# Replacements in a minibinder designed against a TIGR03086 family protein from Micromonospora

Target sequence: MPTKTSELLAAAAPGTVALVRAIGDDQLDLPTPCAEYTVRGLINHVYDVAVNFQRLAAGQETDWSVKTDHVAEPGWRDRFAAEVEQLVVAWDDPVSEEGVAPAMGLPRSTVGLMGVADLVVHGWDLARATGQPYQPAGESIAALHGFMDEMGPMGRQMGAFGAEVPVEADGTALDRLLGRTGRDPAWTS

Starting binder sequence: MESPEEEYRRKMERLRRIYEWVKKAAGEGREITLDSFLNIFRYYRNEEFGLTDEDVRKFFEEIE

Computed backbone of the complex, before any changes:
């Protein structure tokens, strides 16, 4: 039985929220596996994804034009957690597995999985950059492998995913997922 | 190295491939409009790979 997008978001959110809370202020300028983002930049990106994917759940247009350094504001860890929790609530809708997200013209389940990918894959980027253990739920990893079958080629053509990185035959399912997104599971700064 | 005309053709061919993949993801019989494609495109921030909103608009003009 495929796991519903709402359940996958709910399963992914606590791990990502926890690892972000644990990031020290002295780590905010560290590089991440995403060459374009420091730790601060990536936290801000995931924050903006949480805000905009709530809008997508509500059938609204996204807005990426405002660049806010959320991390510079006091209490940002609690606000990040709140935004991710609100994202989970926004997608906890029985119709989230059916129909189209009108702003993107894609199935709602596909758009929801884009959000799961952001939480899980960027969760790994942040955990790796800050020296934290991270093990997302196996059902999230499995669903994201399916997502990459459908959306991986497009994401690479758009520049969201790098060229696939080969992974050892004894690599984990997470290692293979990371390689499919263009990440080196052995990445170090 | 690459002429402006060669660069334009390369960009349009890349956008054609992206468009076909997006149509496949949307499902048979579903229309992908300029606005919905731009929303997908902006989420993935393809401007870092040299594709712009203007390139997308020109692509949609060509496939009309």
């Amino acid at each position: 039985m495929p796991t519903k997008t709402s359940e996958l978001l709910a399963a992914a959110a606590p791990g990502t929220v926890a690892l972000v809370r644990a990031i020290g202020d002295d780590q905010l300028d560290l590089p991440t596996p995403c060459a374009e983002y420091t730790v601060r930049g990536l936290i801000n990106h995931v924050y903006d994804v949480a805000v905009n994917f709530q809008r997508l759940a509500a059938g609204q247009e996204t807005d990426w034009s405002v660049k806010t350094d959320h991390v510079a504001e006091p209490g940002w860890r609690d606000r990040f957690a709140a935004e991710v929790e609100q994202l989970v609530v926004a997608w906890d809708d029985p119709v989230s597995e059916e129909g189209v997200a009108p702003a993107m013209g894609l199935p709602r389940s596909t758009v929801g999985l884009m959000g799961v990918a952001d939480l899980v894959v960027h969760g790994w980027d942040l955990a790796r950059a800050t020296g934290q253990p991270y093990q997302p739920a196996g059902e999230s990893i499995a669903a994201l492998h399916g997502f990459m079958d459908e959306m991986g080629p497009m994401g690479r053509q758009m520049g969201a995913f790098g060229a696939e990185v080969p992974v050892e035959a004894d690599g984990t399912a997470l290692d293979r997922l990371l390689g499919r997104t263009g990440r080196d599971p052995a990445w170090t700064s | 190295m690459e002429s402006p005309e060669e660069e334009y053709r390369r960009k349009m061919e890349r956008l054609r491939r992206i468009y076909e993949w997006v149509k496949k993801a949307a499902g048979e019989g579903r229309e992908i409009t300029l606005d919905s494609f731009l929303n997908i495109f902006r989420y993935y921030r393809n401007e870092e790979f040299g594709l712009t909103d203007e390139d997308v608009r020109k692509f949609f003009e060509e496939i009309e």

All structures and binding effects were computed rather than measured, and may be mistaken.

## 1. N46M

Given N46M, the binder was predicted to bind the target worse than the starting design, which remained the reference. Binder loop residue N46 had hydrogen-bonded to the backbone of target G159. Methionine packed against target M158 instead, and binder R17 gained contact with target Q157. A nonpolar side chain may have been ill suited to this stretch of polar backbone.

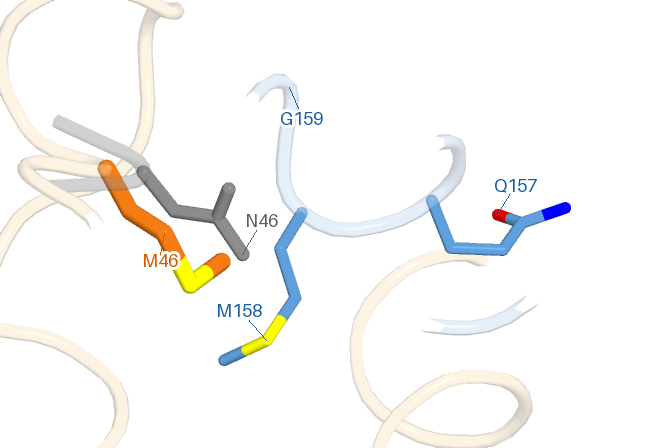
Binder replacement N46M beside target Q157, M158 and G159, with the old side chain gray, the new one orange and target residues blue. Throughout, dashed lines are the polar contacts of just the one model drawn; the text counts only contacts that most of the models share.

## 2. R30F, R42N, Y43E, Y44R

With R30F, R42N, Y43E and Y44R, predicted engagement was severely impaired, and no reliable complex emerged. In the reference, binder Y43 lay against target F53, W64, M104 and M114 and hydrogen-bonded to D118, while its helix 2 neighbor Y44 met target M114, M154, M158 and A160. Charges were plausibly costly in these largely nonpolar sites, although the changes at binder positions 30 and 42 may have contributed.

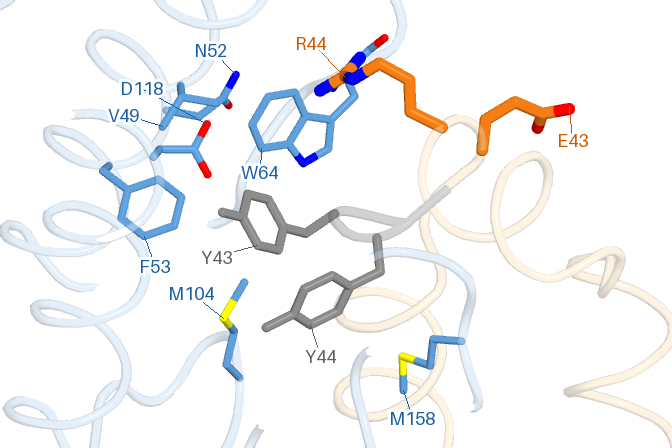
Y43E and Y44R laid onto the earlier pose, near target F53, W64, M104, D118 and M158.

## 3. S36F, N39V, Y44I, N46S

The variant carrying S36F, N39V, Y44I and N46S was expected to associate far less readily than the reference, and its placement was uncertain. Valine could not reproduce the hydrogen bonds from binder N39 to target E61 and the A103 backbone. Phenylalanine also added bulk where binder S36 had touched target M104, but no single cause could be isolated.

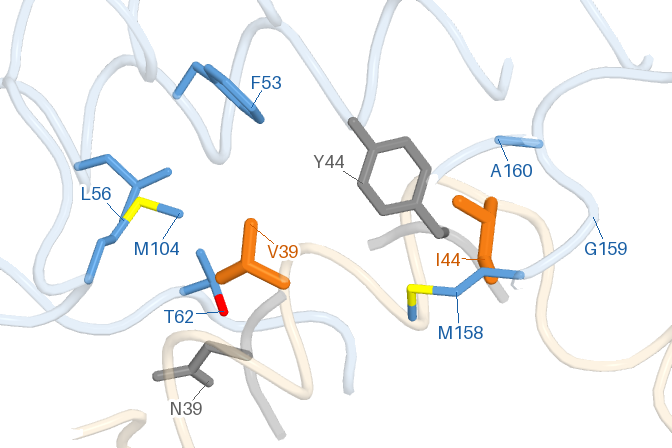
Y44I and N39V near target T62, M104, M158 and A160.

## 4. N46D

Following N46D, the binder was predicted to bind about as tightly as the reference, which was retained. Aspartate lost the hydrogen bond to target G159 and sat near the like charge of target E36. Binder N39 also lost its bond to target E61, while binder F49 gained packing on target Q157 and M158. The G159 bond thus appeared dispensable when position 46 stayed small and polar.

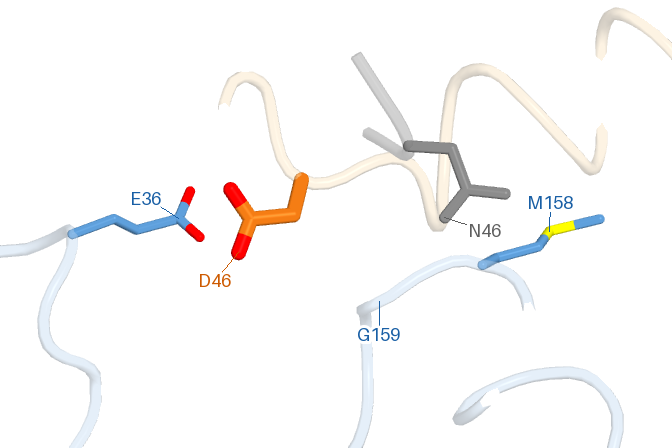
N46D near target E36, M158 and G159, with the old binder laid onto the new pose.

## 5. R14T, S36Y, N39Y, N46M

Given R14T, S36Y, N39Y and N46M, the binder was predicted to bind much worse, with no dependable pose. Threonine was probably too short to reach the backbone of target Q157, as binder R14 had from helix 1. The tyrosines may have crowded the target loop around A103 and M104, and N46M had already been unfavorable alone.

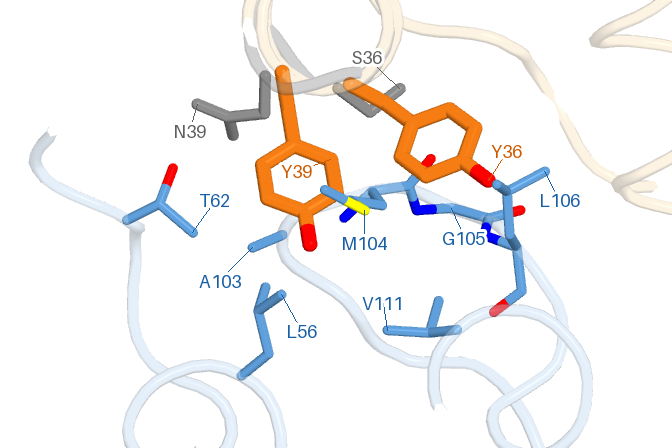
N39Y and S36Y laid onto the earlier pose, near target T62, A103, M104 and G105.

## 6. V22F, I32F

With V22F and I32F, modelled engagement was impaired. In binder helix 1, V22 had touched only target M154, whereas F22 also reached L106, M151 and M158. Binder F32 kept the contact with target G105, and binder W21 moved from target P153 toward E150. The broader contacts did not explain the decline, although the added rings may have strained the fit.

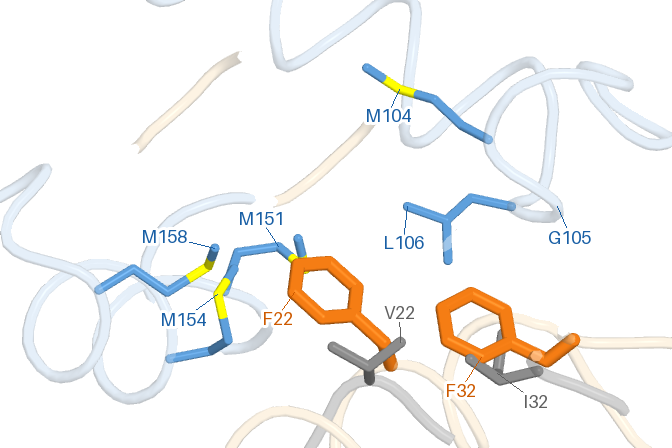
V22F and I32F near target G105, L106, M151, M154 and M158.

## 7. I40M, Y44L, R45I, N46Y

The I40M, Y44L, R45I and N46Y variant was expected to associate far less readily, and could not be placed with confidence. Binder I40 had sat among target M104, L106, M154 and M158, beside the site occupied by binder Y44. Both positions stayed hydrophobic, so either shape mattered there or the changes in the following loop were responsible.

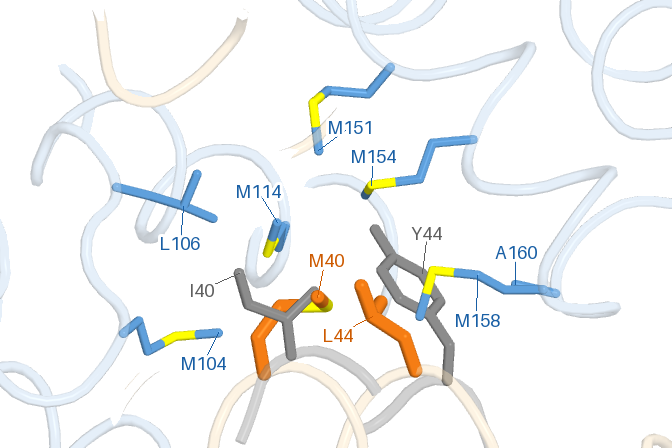
Y44L and I40M near target M104, L106, M114, M154 and M158.

## 8. R30Y, F37Y, N39G, Y43R

Following R30Y, F37Y, N39G and Y43R, predicted binding was far weaker and the pose was unresolved. Arginine introduced a charge where binder Y43 had met aromatic and methionine residues of the target. Glycine removed the hydrogen-bonding side chain of binder N39 and may have loosened helix 2. Neither effect could be separated from the accompanying replacements.

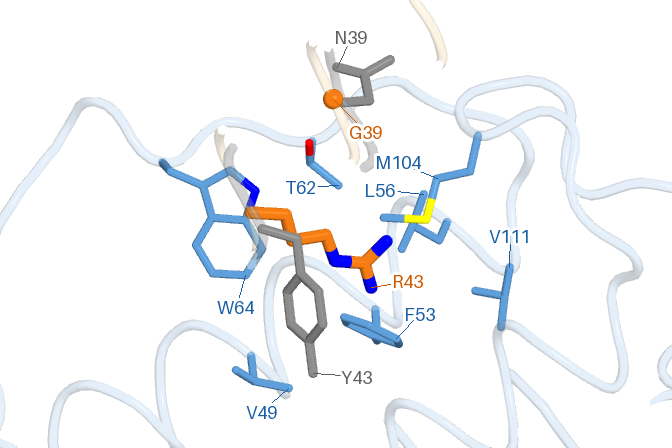
Y43R and N39G laid onto the earlier pose, near target F53, T62, W64 and M104.

## 9. I32V, F49T

Given I32V and F49T, the binder was predicted to bind the target better, and this variant became the reference. Both binder loop residues shrank: V32 no longer held steady contact with target G105, and T49 only grazed target Q157, M158 and G159, where F49 had rested on G159. Binder R17 gained a hydrogen bond to target Q157, and binder I18 took over from V22 against target M154, although binder N39 lost its bond to target E61. Less bulk in the loops may have let helix 1 settle more favorably.

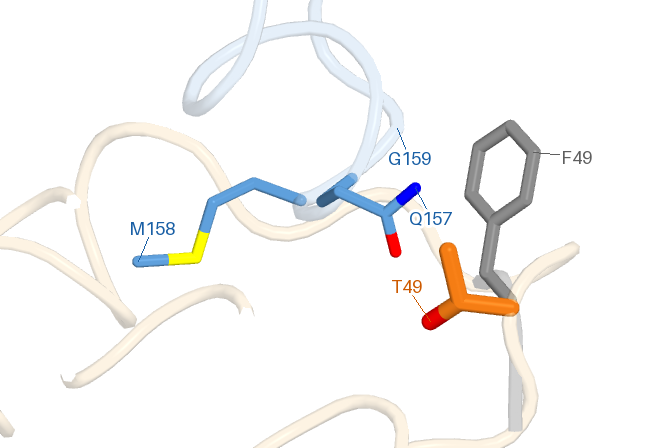
F49T beside target Q157, M158 and G159.

## 10. Y44Q

With Y44Q, predicted engagement was impaired. Glutamine still touched target M158 and A160 but lost the tyrosine's packing on M114 and M154. A polar amide probably suited this methionine-rich site poorly, and the restored bond between binder N39 and target E61 did not compensate.

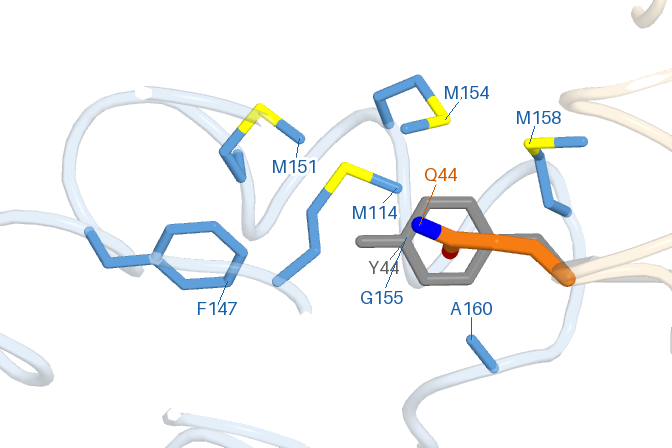
Y44Q near target M114, M154, M158 and A160.

## 11. R14H, R30Q, S36I, Y44M

The R14H, R30Q, S36I and Y44M variant was expected to associate more readily, and was carried forward as the reference. Binder H14 kept the hydrogen bond to the backbone of target Q157 and added one to its side chain. Binder position 30 shifted from target V100 to G105, and binder I36 covered target G105 as well as M104. Binder M44 gave up target M114 but retained M154, M158 and A160, forming a backbone hydrogen bond with A160. Flexible, nonpolar methionine plausibly suited this site, although the gain could not be assigned to any one replacement.

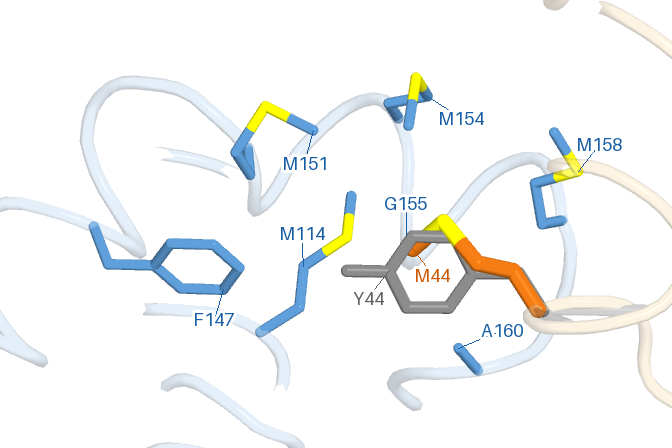
Y44M near target M114, M154, M158 and A160.

## 12. R45H

Following R45H, modelled binding was about as tight as before, and the reference was kept. Arginine and histidine alike merely brushed target M158, suggesting that this binder loop position contributed little.

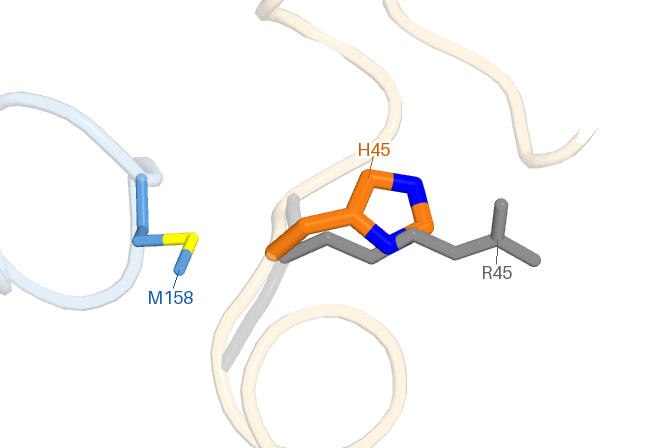
R45H beside target M158.

## 13. F41K

Given F41K, the binder was predicted to bind far worse, and no credible complex was obtained. F41, in binder helix 2, had rested against target M158. Lysine may have brought a charge into nonpolar surroundings or disturbed the binder's own packing.

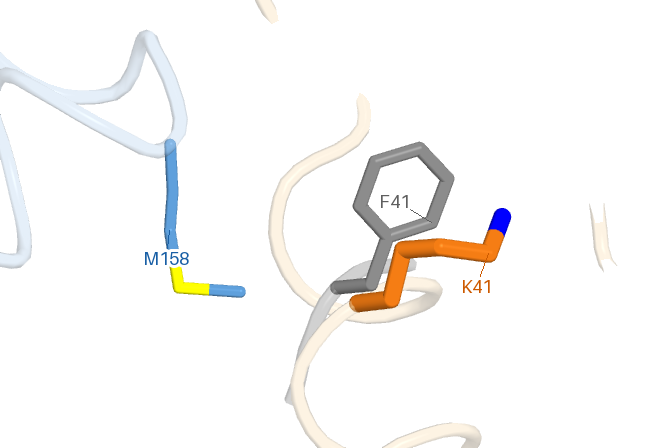
F41K beside target M158.

## 14. W21L

With W21L, predicted engagement was enhanced, and the variant became the reference. In binder helix 1, leucine kept the tryptophan's contacts with target P153 and M154 and added Q157, while binder A25 lost contact with target M151. The smaller aliphatic side chain may have fitted more snugly along this target helix.

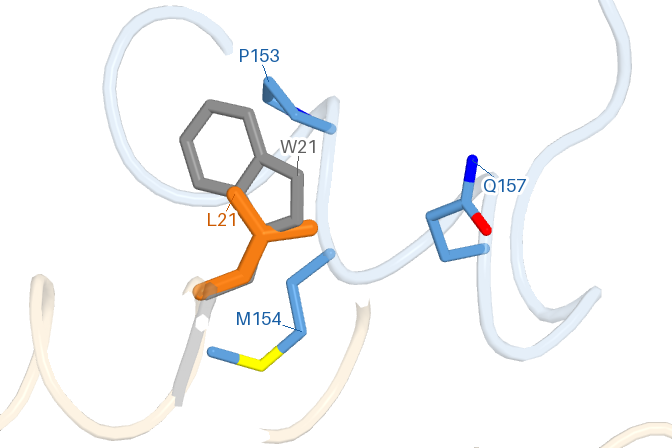
W21L against target P153, M154 and Q157.

## 15. I40M, M44E

The I40M and M44E variant was expected to associate far less readily than the reference. Binder M40 kept target M104 and L106 but lost M158, while binder E44 kept M158 but lost M154 and A160. Binder N46 also lost hydrogen bonds to target E36 and the M158 backbone. A carboxylate among methionines was the likelier cause, consistent with Y44Q, but I40M was never tested alone.

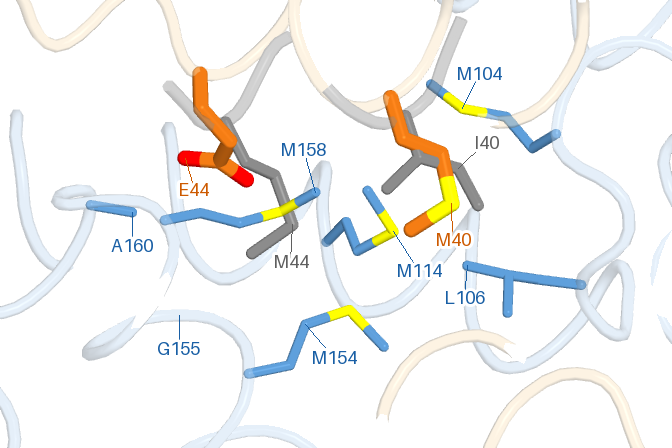
I40M and M44E near target M104, L106, M154, M158 and A160.

## 16. I36R, F41A

Following I36R and F41A, predicted binding was essentially unchanged, and the reference stood. Binder R36 preserved packing on target M104 and G105, presumably through its aliphatic stem, and hydrogen-bonded to the backbone of target P102. Binder A41 packed against target M158, which F41 had only skimmed in this reference. The earlier F41K result therefore more likely reflected the introduced lysine than the missing ring.

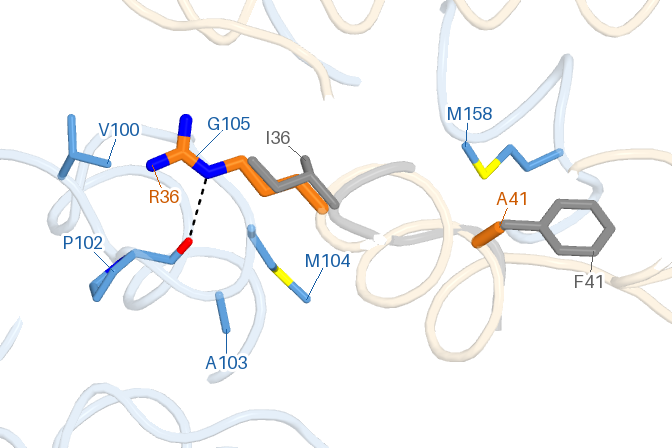
I36R and F41A near target P102, M104, G105 and M158.

## 17. I40V, N46S

Given I40V and N46S, the binder was predicted to bind much like the reference, and neither was adopted. Binder V40 lost target L106 but kept M104 and M158. Binder S46 lost the hydrogen bond to target G159 but maintained those to E36 and the M158 backbone. These smaller, chemically similar residues apparently preserved the important contacts.

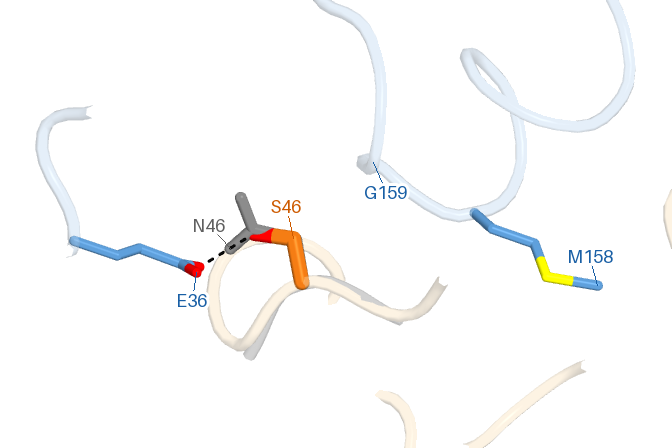
N46S near target E36, M158 and G159.

## 18. L21V, Q30K

With L21V and Q30K, predicted engagement was severely impaired. Binder V21 touched only target M154, losing P153 and Q157, and binder K30 drifted from target G105. Binder H14 also lost its bond to the side chain of target Q157, and binder I40 its packing on target M158. Valine was probably too short, although Q30K may have shared responsibility.

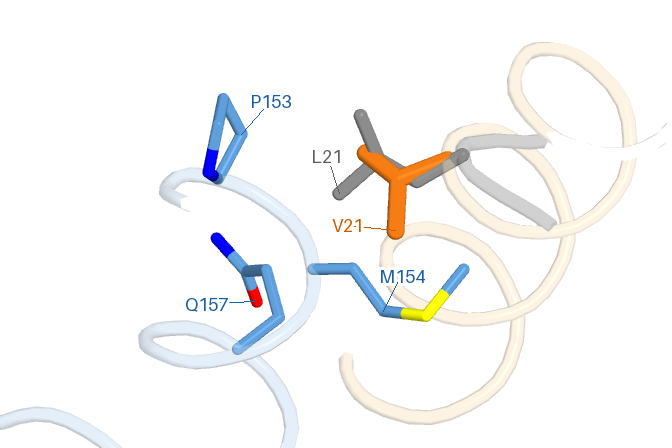
L21V near target P153, M154 and Q157.

## Final design and preferences of the target

The best design was variant 14, which carried R14H, W21L, R30Q, I32V, S36I, Y44M and F49T. It was predicted to bind far better than the starting design, and its interface was modelled with confidence.

Final binder sequence: MESPEEEYRRKMEHLRRIYELVKKAAGEGQEVTLDIFLNIFRYMRNEETGLTDEDVRKFFEEIE

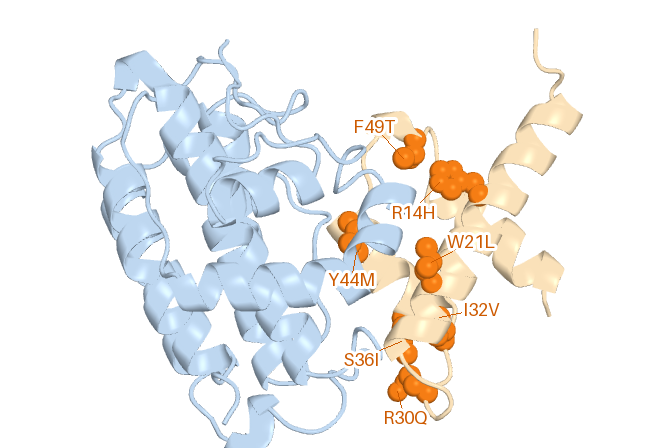
The final complex, with the target pale blue, the binder pale orange and side chains that differ from the start shown as orange spheres.

The predictions favored a nonpolar core against target M104, L106, M154 and M158, supplied by binder I36, I40 and M44, with binder Y43 packing on target F53 and W64 and hydrogen-bonding to D118. Along the target helix bearing P153, M154 and Q157, they favored moderate aliphatic residues at binder positions 18, 21 and 22, with leucine preferred over tryptophan at 21. Around this core, the preferred designs held hydrogen-bonding groups: binder H14 and R17 facing target Q157, N39 facing E61 and A103, and a small polar residue at 46 near E36. Smaller loop residues at binder positions 32 and 49 were favored as a pair.

The predictions disfavored lysine at binder position 41, glutamine at 44 and methionine at 46, each tested alone. Evidence from combined replacements, which was less direct, also argued against charges at 43 or 44, loss of N39, valine at 21 and paired phenylalanines at 22 and 32.